Interviewer: The target is ribosomal silencing factor RsfS from Clostridia: MEKNDVLKQIIKSIDDKKAQDIVALDVQGISTFADYFVICTGSSNTQVKAIADNIEKELKEKSNLYAMRKEGYQQGHWVLLDYNNIIVHVFLPDDREFYDLERLWGDAKRLEIETILGE

The starting minibinder is: SDKDEIEDLIRIIIFTFKQVLYRLKKRGRDELYNKIKEIIEEYYEFLRENDGDDDYDDDDDDYKDELLDKMEKLWKEVQEEIDEDRQ

Predicted complex (target, then binder):
Amino acid sequence: MEKNDVLKQIIKSIDDKKAQDIVALDVQGISTFADYFVICTGSSNTQVKAIADNIEKELKEKSNLYAMRKEGYQQGHWVLLDYNNIIVHVFLPDDREFYDLERLWGDAKRLEIETILGE
Amino acid sequence: SDKDEIEDLIRIIIFTFKQVLYRLKKRGRDELYNKIKEIIEEYYEFLRENDGDDDYDDDDDDYKDELLDKMEKLWKEVQEEIDEDRQ
């Protein structure tokens, strides 16, 4: 499975659930555990969970991939999905603003979502 | 509800802190690196002391609140350090 194929599947799954402010960061060389972070926002706990559910569903069905770790799903405020080299973060708006994860990784290269989806 | 949220946040913050440790060491940020190592160890020490099917304890909830406070302050320190590196 090509890394770009999995990254595209993740981003497509997020977009299909109408997530807001989808950001993909290339963290190769600045993280020892991951190549990419994908960050997005759901407007409610229910949408956050639905986004996470769709990611898991699509990756399982299309690529037979399972998250190595899932945190925060129960509450749906900040859900982390660990796909080894790709880490997915699904936030409620207030939690995304408070933790400002993009600032923490602000020296990472930001990938163009439209290019990834347009393939 | 609030207890479950705090636990979820602590776990995610710990995961993130582990990911930034290498970055801070590589950049020679030893003081911040050590602070993060200490808070990670503090959390795991707490888990070990409560290993073995602990009864629910209100003191544990107070501790988790205080730990989260420390973590969020440290989170802001890390952000400020990263901002300075980009200048």
């Amino acid at each position: 499975m090509e890394k770009n194929d999995v990254l595209k599947q993740i981003i497509k799954s997020i977009d299909d659930k109408k997530a807001q402010d989808i950001v993909a960061l290339d963290v190769q060389g600045i993280s020892t555990f991951a190549d990419y972070f994908v960050i997005c926002t759901g407007s409610s706990n229910t949408q956050v969970k639905a986004i996470a559910d769709n990611i898991e569903k699509e990756l399982k069905e299309k690529s037979n991939l399972y998250a190595m770790r899932k945190e925060g799903y129960q509450q749906g405020h900040w859900v982390l999905l660990d796909y080894n080299n790709i880490i997915v973060h699904v936030f409620l708006p207030d939690d995304r603003e408070f933790y400002d994860l993009e600032r923490l990784w602000g020296d990472a290269k930001r990938l163009e979502i439209e290019t990834i989806l347009g393939e | 509800s609030d207890k479950d949220e705090i636990e979820d946040l602590i776990r995610i913050i710990i995961f993130t802190f582990k990911q930034v440790l290498y970055r801070l060491k590589k950049r020679g940020r030893d003081e911040l690196y050590n602070k993060i190592k200490e808070i990670i160890e503090e959390y795991y020490e707490f888990l070990r002391e409560n290993d073995g099917d602990d009864d629910y304890d209100d003191d544990d909830d107070d501790y988790k609140d205080e730990l989260l406070d420390k973590m969020e302050k440290l989170w802001k320190e890390v952000q400020e350090e990263i901002d300075e590196d980009r200048q």

Designer: All structures and binding effects here are computed rather than measured, and could be mistaken.

Interviewer: Should I expect phenylalanine in place of the binder's Ile12, with valine in place of Thr16, to leave binding intact or change it?

Designer: Change it, far for the worse, by prediction. In helix 1, Ile12 nestles against target Glu71, Trp78 and Leu80, while Thr16 grazes target Leu101 and Leu104. The variant has no reliable bound arrangement. A rigid ring may not fit at position 12, but either change could be responsible. The start remains the incumbent.

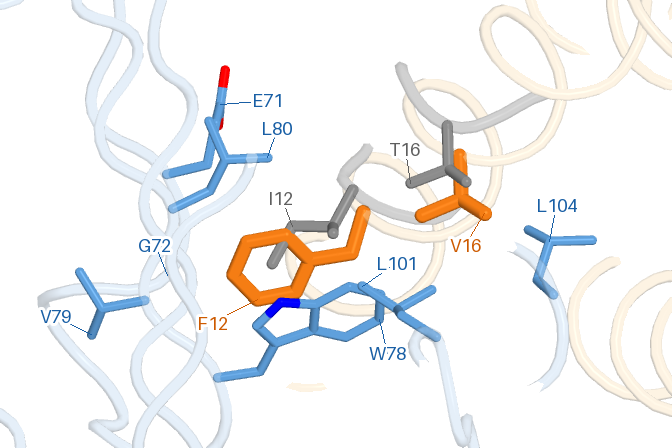
Phenylalanine in place of Ile12 and valine in place of Thr16, near target Trp78, Leu80 and Leu104, with old side chains gray, new ones orange and target residues blue. The close-ups each come from a single predicted structure, whose polar contacts are dashed; some don't hold up in repeat predictions, and the text doesn't count them.

Interviewer: How does lysine in place of Ile12, with glutamine in place of Arg23, stack up against the incumbent?

Designer: Roughly level in predicted binding, so neither is kept. Lysine retains isoleucine's neighbors, probably through its long carbon stem, and hydrogen-bonds to the backbone of target Trp78. Further along helix 1, glutamine still meets target Trp105 but gives up arginine's salt bridge to Asp107 and hydrogen bond to the Leu104 backbone.

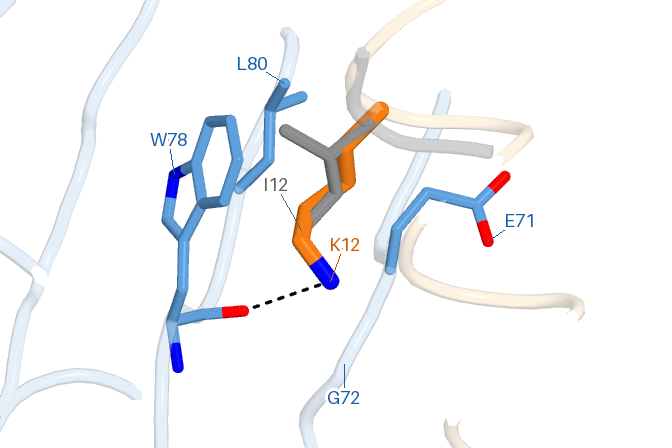
Lysine in place of Ile12, near target Glu71, Trp78 and Leu80.

Interviewer: True or false: valine in place of Gln19, with tryptophan in place of Glu72, would outperform the incumbent.

Designer: False, it is predicted to underperform badly and is dropped. Gln19 in helix 1 lies against target Phe33 and Trp105; Glu72 in helix 3 touches target Phe98 and hydrogen-bonds to Tyr99. The variant cannot be placed on the target with confidence, so the cause is unresolved.

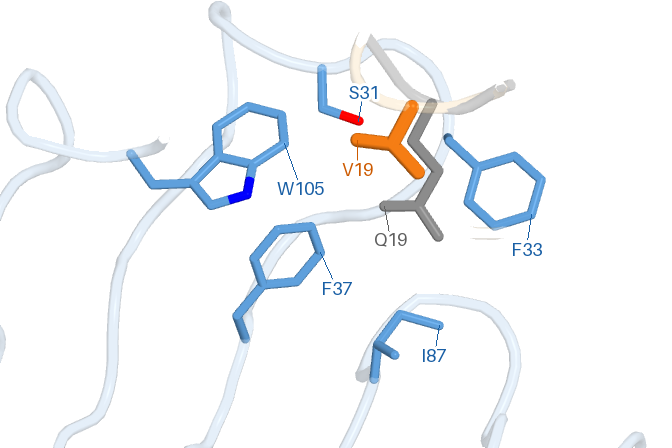
Valine in place of Gln19, near target Ser31, Phe33 and Trp105.

Interviewer: Suppose the binder has serine in place of Asp8 and glutamine in place of Arg23. What happens?

Designer: Probably little change in modelled binding, and the incumbent stays. In helix 1, position 8 trades contact with target Gly72 for a hydrogen bond to Glu71. Gln23 rests on target Ile30 and Trp105, again without the Asp107 salt bridge, suggesting that bridge is dispensable.

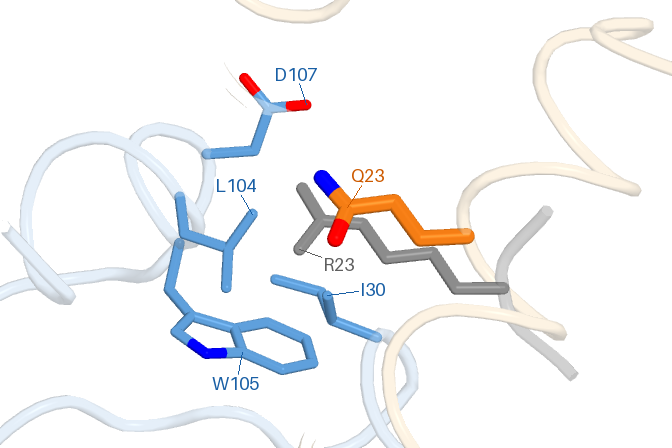
Glutamine in place of Arg23, near target Ile30, Trp105 and Asp107.

Interviewer: Should I expect aspartate in place of Gln19, with leucine in place of Tyr22, to alter binding?

Designer: Yes, for the better, the prediction says, and this becomes the incumbent. Asp19 keeps target Phe33 and Trp105 as neighbors and adds hydrogen bonds to Ser31 and Thr32 in a target loop. Leu22 only brushes Thr32, where tyrosine sat firmly, while binder Phe15 and Lys18 now reach Phe33. A short hydrogen-bond acceptor plausibly suits this loop, though the two changes aren't separated.

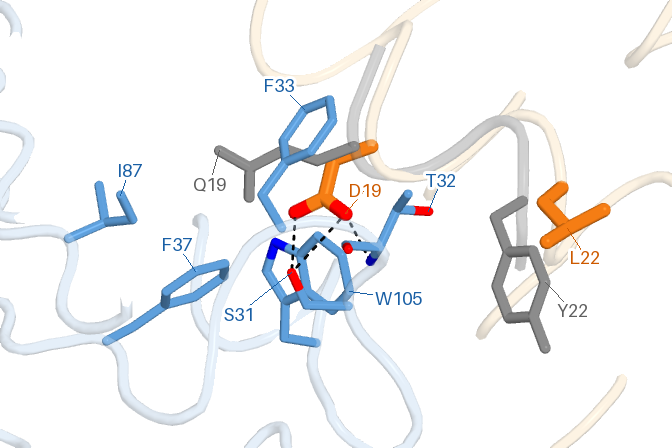
Aspartate in place of Gln19 and leucine in place of Tyr22, near target Ser31, Thr32, Phe33 and Trp105.

Interviewer: How does methionine in place of Arg11, with arginine in place of Asp83, compare with the incumbent?

Designer: Behind it in predicted binding, so both are discarded. In helix 1, methionine forfeits the salt bridge to target Glu71 and hardly reaches it. In helix 3, a salt bridge to target Arg103 becomes a meeting of positive charges. Either loss of charge pairing could explain it.

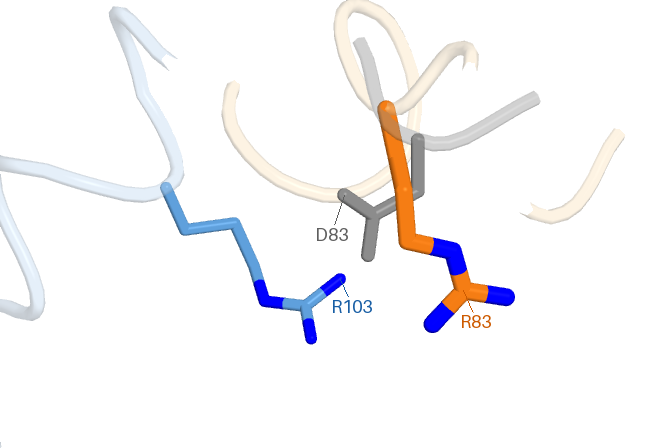
Arginine in place of Asp83, near target Arg103.

Interviewer: True or false: threonine in place of Asp19, with valine in place of Leu68, would beat the incumbent.

Designer: False, it is expected to bind more weakly and isn't kept. Threonine still touches target Phe33 and Trp105 but loses the hydrogen bonds to Ser31 and Thr32, a likely cost. In helix 3, valine loses leucine's faint contact with target Tyr99, and binder Trp75 and Val78 shed some packing, which may also matter.

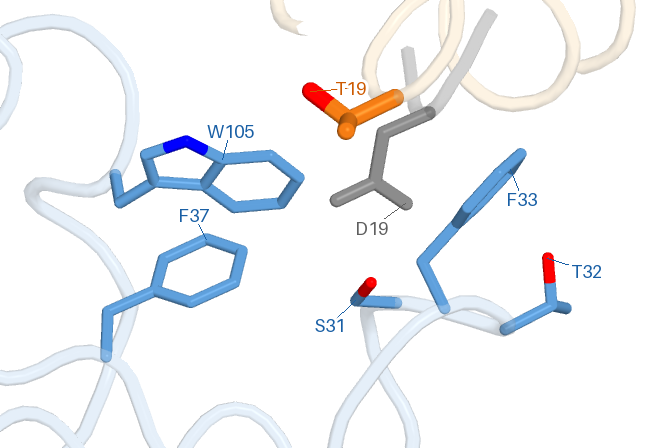
Threonine in place of Asp19, near target Ser31, Thr32 and Phe33.

Interviewer: Suppose lysine goes in place of Leu9. What happens to binding?

Designer: It is predicted to improve, making this the incumbent. Leucine in helix 1 leans on target Trp78 and Tyr99. Lysine keeps the Tyr99 contact and forms a salt bridge with target Asp95, while binder Ile13 picks up Trp78. The site seems to suit a carbon stem with a positive tip.

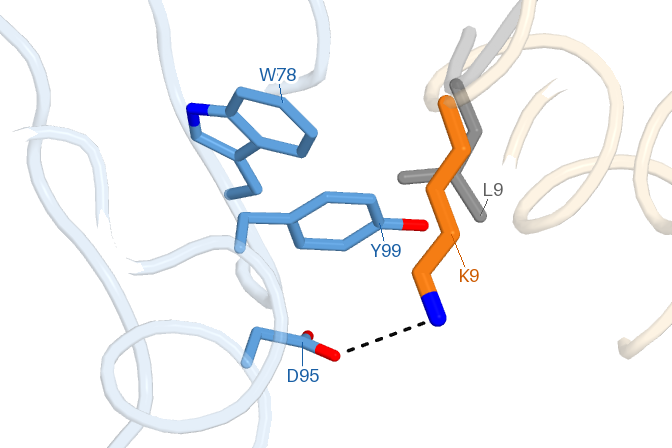
Lysine in place of Leu9, near target Trp78, Asp95 and Tyr99.

Interviewer: Would proline in place of Glu5, with leucine in place of Ile13, leave binding intact?

Designer: No, computed binding worsens, and the incumbent stands. Proline touches target Gln75 but loses glutamate's hydrogen bond to His77, and may disturb the start of helix 1. Leucine, like isoleucine, meets target Trp78 and Tyr99, though its different shape could contribute.

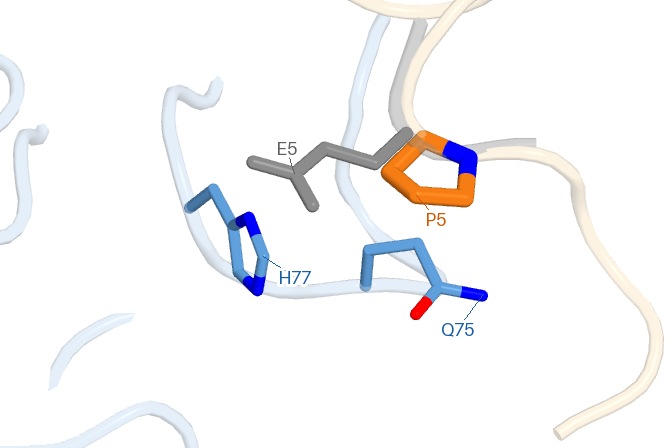
Proline in place of Glu5, near target Gln75 and His77.

Interviewer: How does serine in place of Asp8 stack up on its own?

Designer: Roughly level by prediction, so Asp8 stays. Contact with target Gly72 gives way to a hydrogen bond, this time with Gln75. The position appears to accept either small polar side chain.

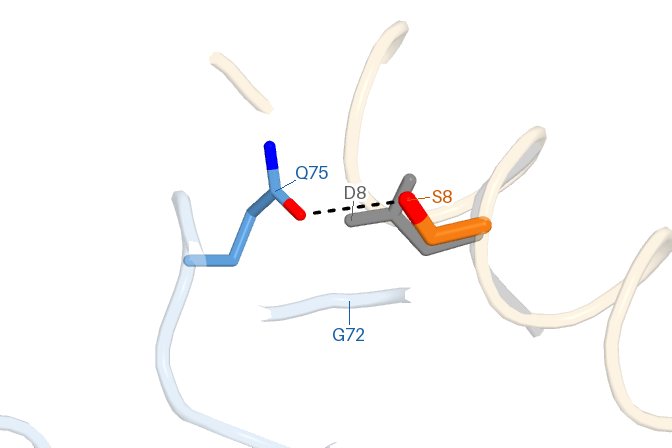
Serine in place of Asp8, near target Gly72 and Gln75.

Interviewer: True or false: aspartate in place of Phe15 would outperform the incumbent.

Designer: False, modelled binding weakens, and Phe15 stays. Its ring extends from helix 1 onto target Phe33, Arg69, Leu80 and Ile87. Aspartate offers only a salt bridge to Arg69, and binder Asp19 loses a hydrogen bond to target Thr32. The charge pair apparently cannot replace covering that largely hydrophobic patch.

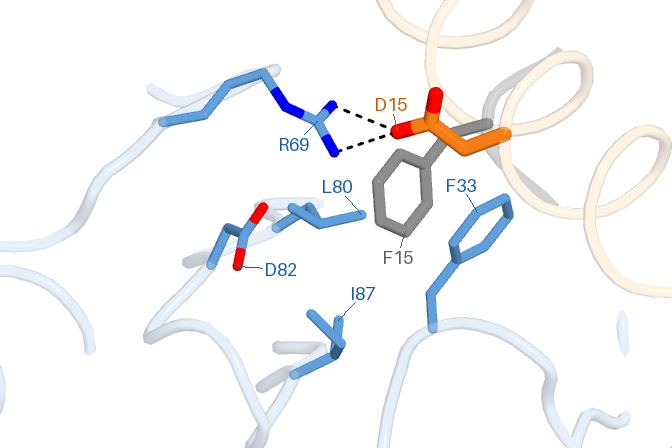
Aspartate in place of Phe15, near target Phe33, Arg69, Leu80 and Ile87.

Interviewer: Suppose this step puts isoleucine in place of Gln79. What follows?

Designer: Little change is predicted, so Gln79 remains. From helix 3, both side chains sit against target Arg103 and Leu104, but isoleucine cannot hydrogen-bond to the target backbone at Tyr99 and Asp100. Hydrophobic packing may make up the difference.

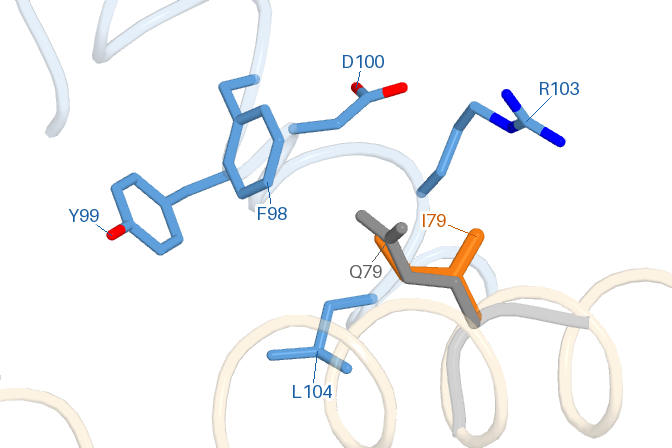
Isoleucine in place of Gln79, near target Tyr99, Asp100, Arg103 and Leu104.

Interviewer: Should I expect glycine in place of Glu5, with glutamine in place of Asp19, to change binding?

Designer: Yes, for the worse, as computed, so neither carries forward. Glycine loses the hydrogen bond to target His77 and may loosen the helix. Glutamine bonds to target Ser31 but not Thr32 or Phe33, and binder Phe15 and Lys18 lose Phe33. That fits a preference for aspartate without isolating it.

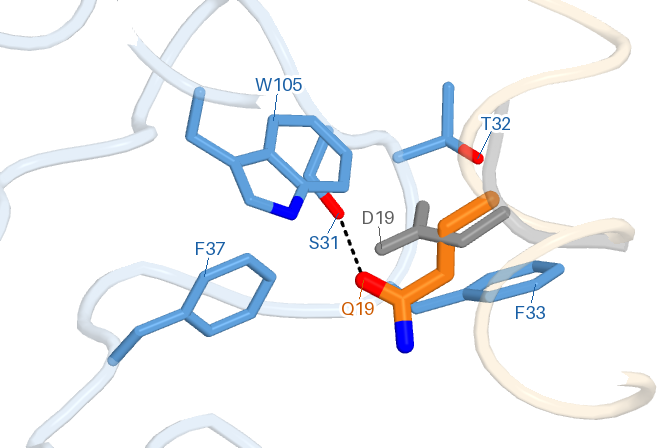
Glutamine in place of Asp19, near target Ser31, Thr32 and Phe33.

Interviewer: Where does aspartate in place of Glu80 stand against the incumbent?

Designer: About even in predicted binding, and it isn't adopted. Glutamate in helix 3 scarcely reaches target Arg103. Aspartate forms a salt bridge with it, and binder Gln79 adds a hydrogen bond there. The contacts don't explain why no gain follows.

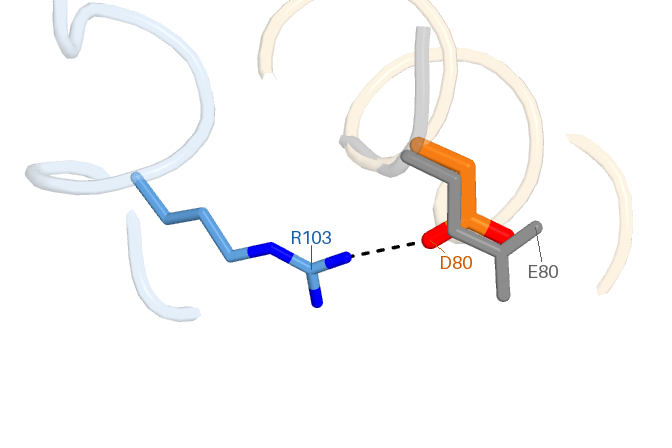
Aspartate in place of Glu80, near target Arg103.

Interviewer: True or false: arginine in place of Lys9, with aspartate in place of Gln79, would do better than the incumbent.

Designer: False, it is predicted to underperform and is set aside. Arginine keeps the bridge to target Asp95 but leaves Tyr99. Asp79 loses glutamine's hydrogen bonds and, unlike isoleucine, most of the packing on target Arg103 and Leu104. Either change could be the cause.

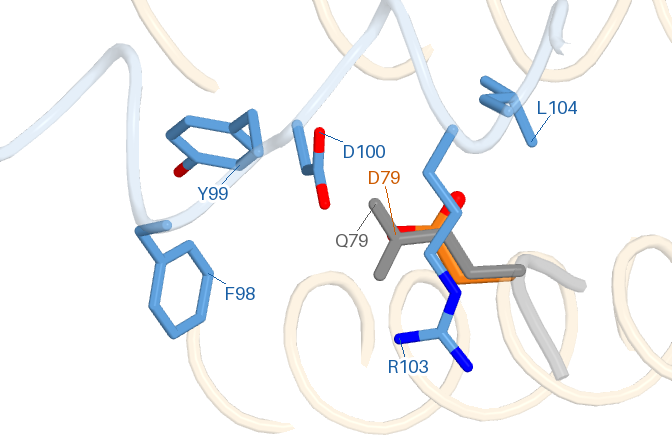
Aspartate in place of Gln79, near target Tyr99, Asp100, Arg103 and Leu104.

Interviewer: Suppose glutamine goes in place of Ile13. What happens to binding?

Designer: It is expected to weaken, so Ile13 stays. Both side chains touch target Trp78 and Tyr99, though binder Arg23 loses its seemingly dispensable bridge to target Asp107. The contacts settle little; a polar amide may simply suit those aromatic rings less well.

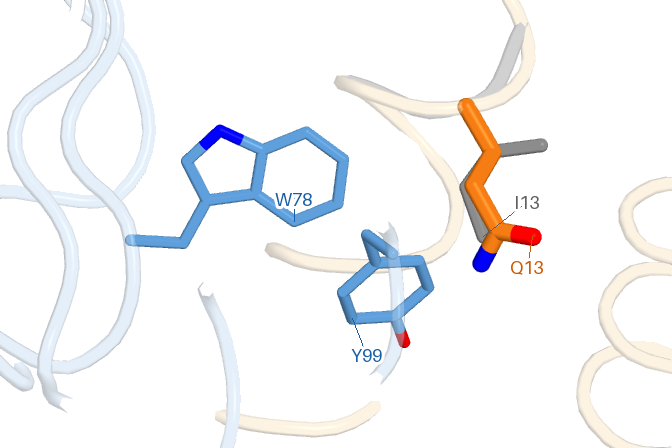
Glutamine in place of Ile13, near target Trp78 and Tyr99.

Interviewer: Which design comes out best overall?

Designer: The one with lysine in place of Leu9, aspartate in place of Gln19 and leucine in place of Tyr22. It has a confidently modelled interface and is predicted to bind better than the start: SDKDEIEDKIRIIIFTFKDVLLRLKKRGRDELYNKIKEIIEEYYEFLRENDGDDDYDDDDDDYKDELLDKMEKLWKEVQEEIDEDRQ

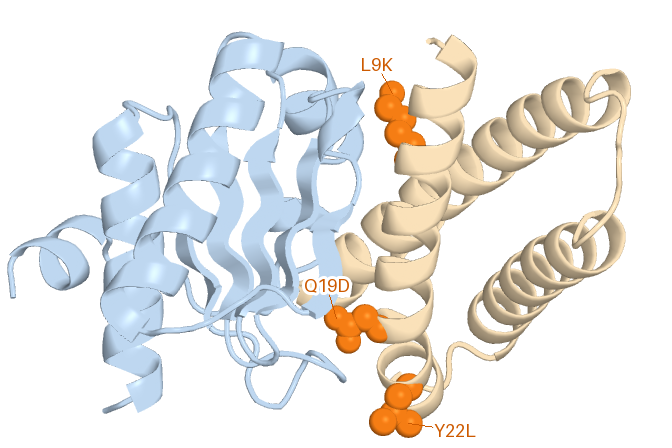
The whole final complex, with the target pale blue, the binder pale orange and side chains that differ from the start as orange spheres.

Interviewer: What does this target want from a binder?

Designer: The predictions favor a hydrophobic center on helix 1, with Ile12, Ile13 and Phe15 covering target Trp78, Leu80, Tyr99 and Phe33. On helix 3, Trp75 also lies against target Trp78, Tyr99, Leu101 and Leu104, though no step tests it.

Around that center they favor matched polar groups. The clearest case is Lys9, pairing with target Asp95 while lying on Tyr99. Paired changes also suggest keeping a short acceptor, Asp19, at the target's Ser31 loop, Glu5 at target His77, and Arg11 and Asp83 opposite target Glu71 and Arg103. Binder position 79 accepts glutamine or isoleucine, and positions 8, 23 and 80 show some latitude.

They disfavor glutamine at binder position 13 and aspartate at 15. Less certainly, since these changes come in pairs, they warn against large rings at 12 or 72, valine or threonine at 19, proline or glycine at 5, and a positive charge facing target Arg103. An added salt bridge does not by itself promise better predicted binding, especially when it costs hydrophobic packing.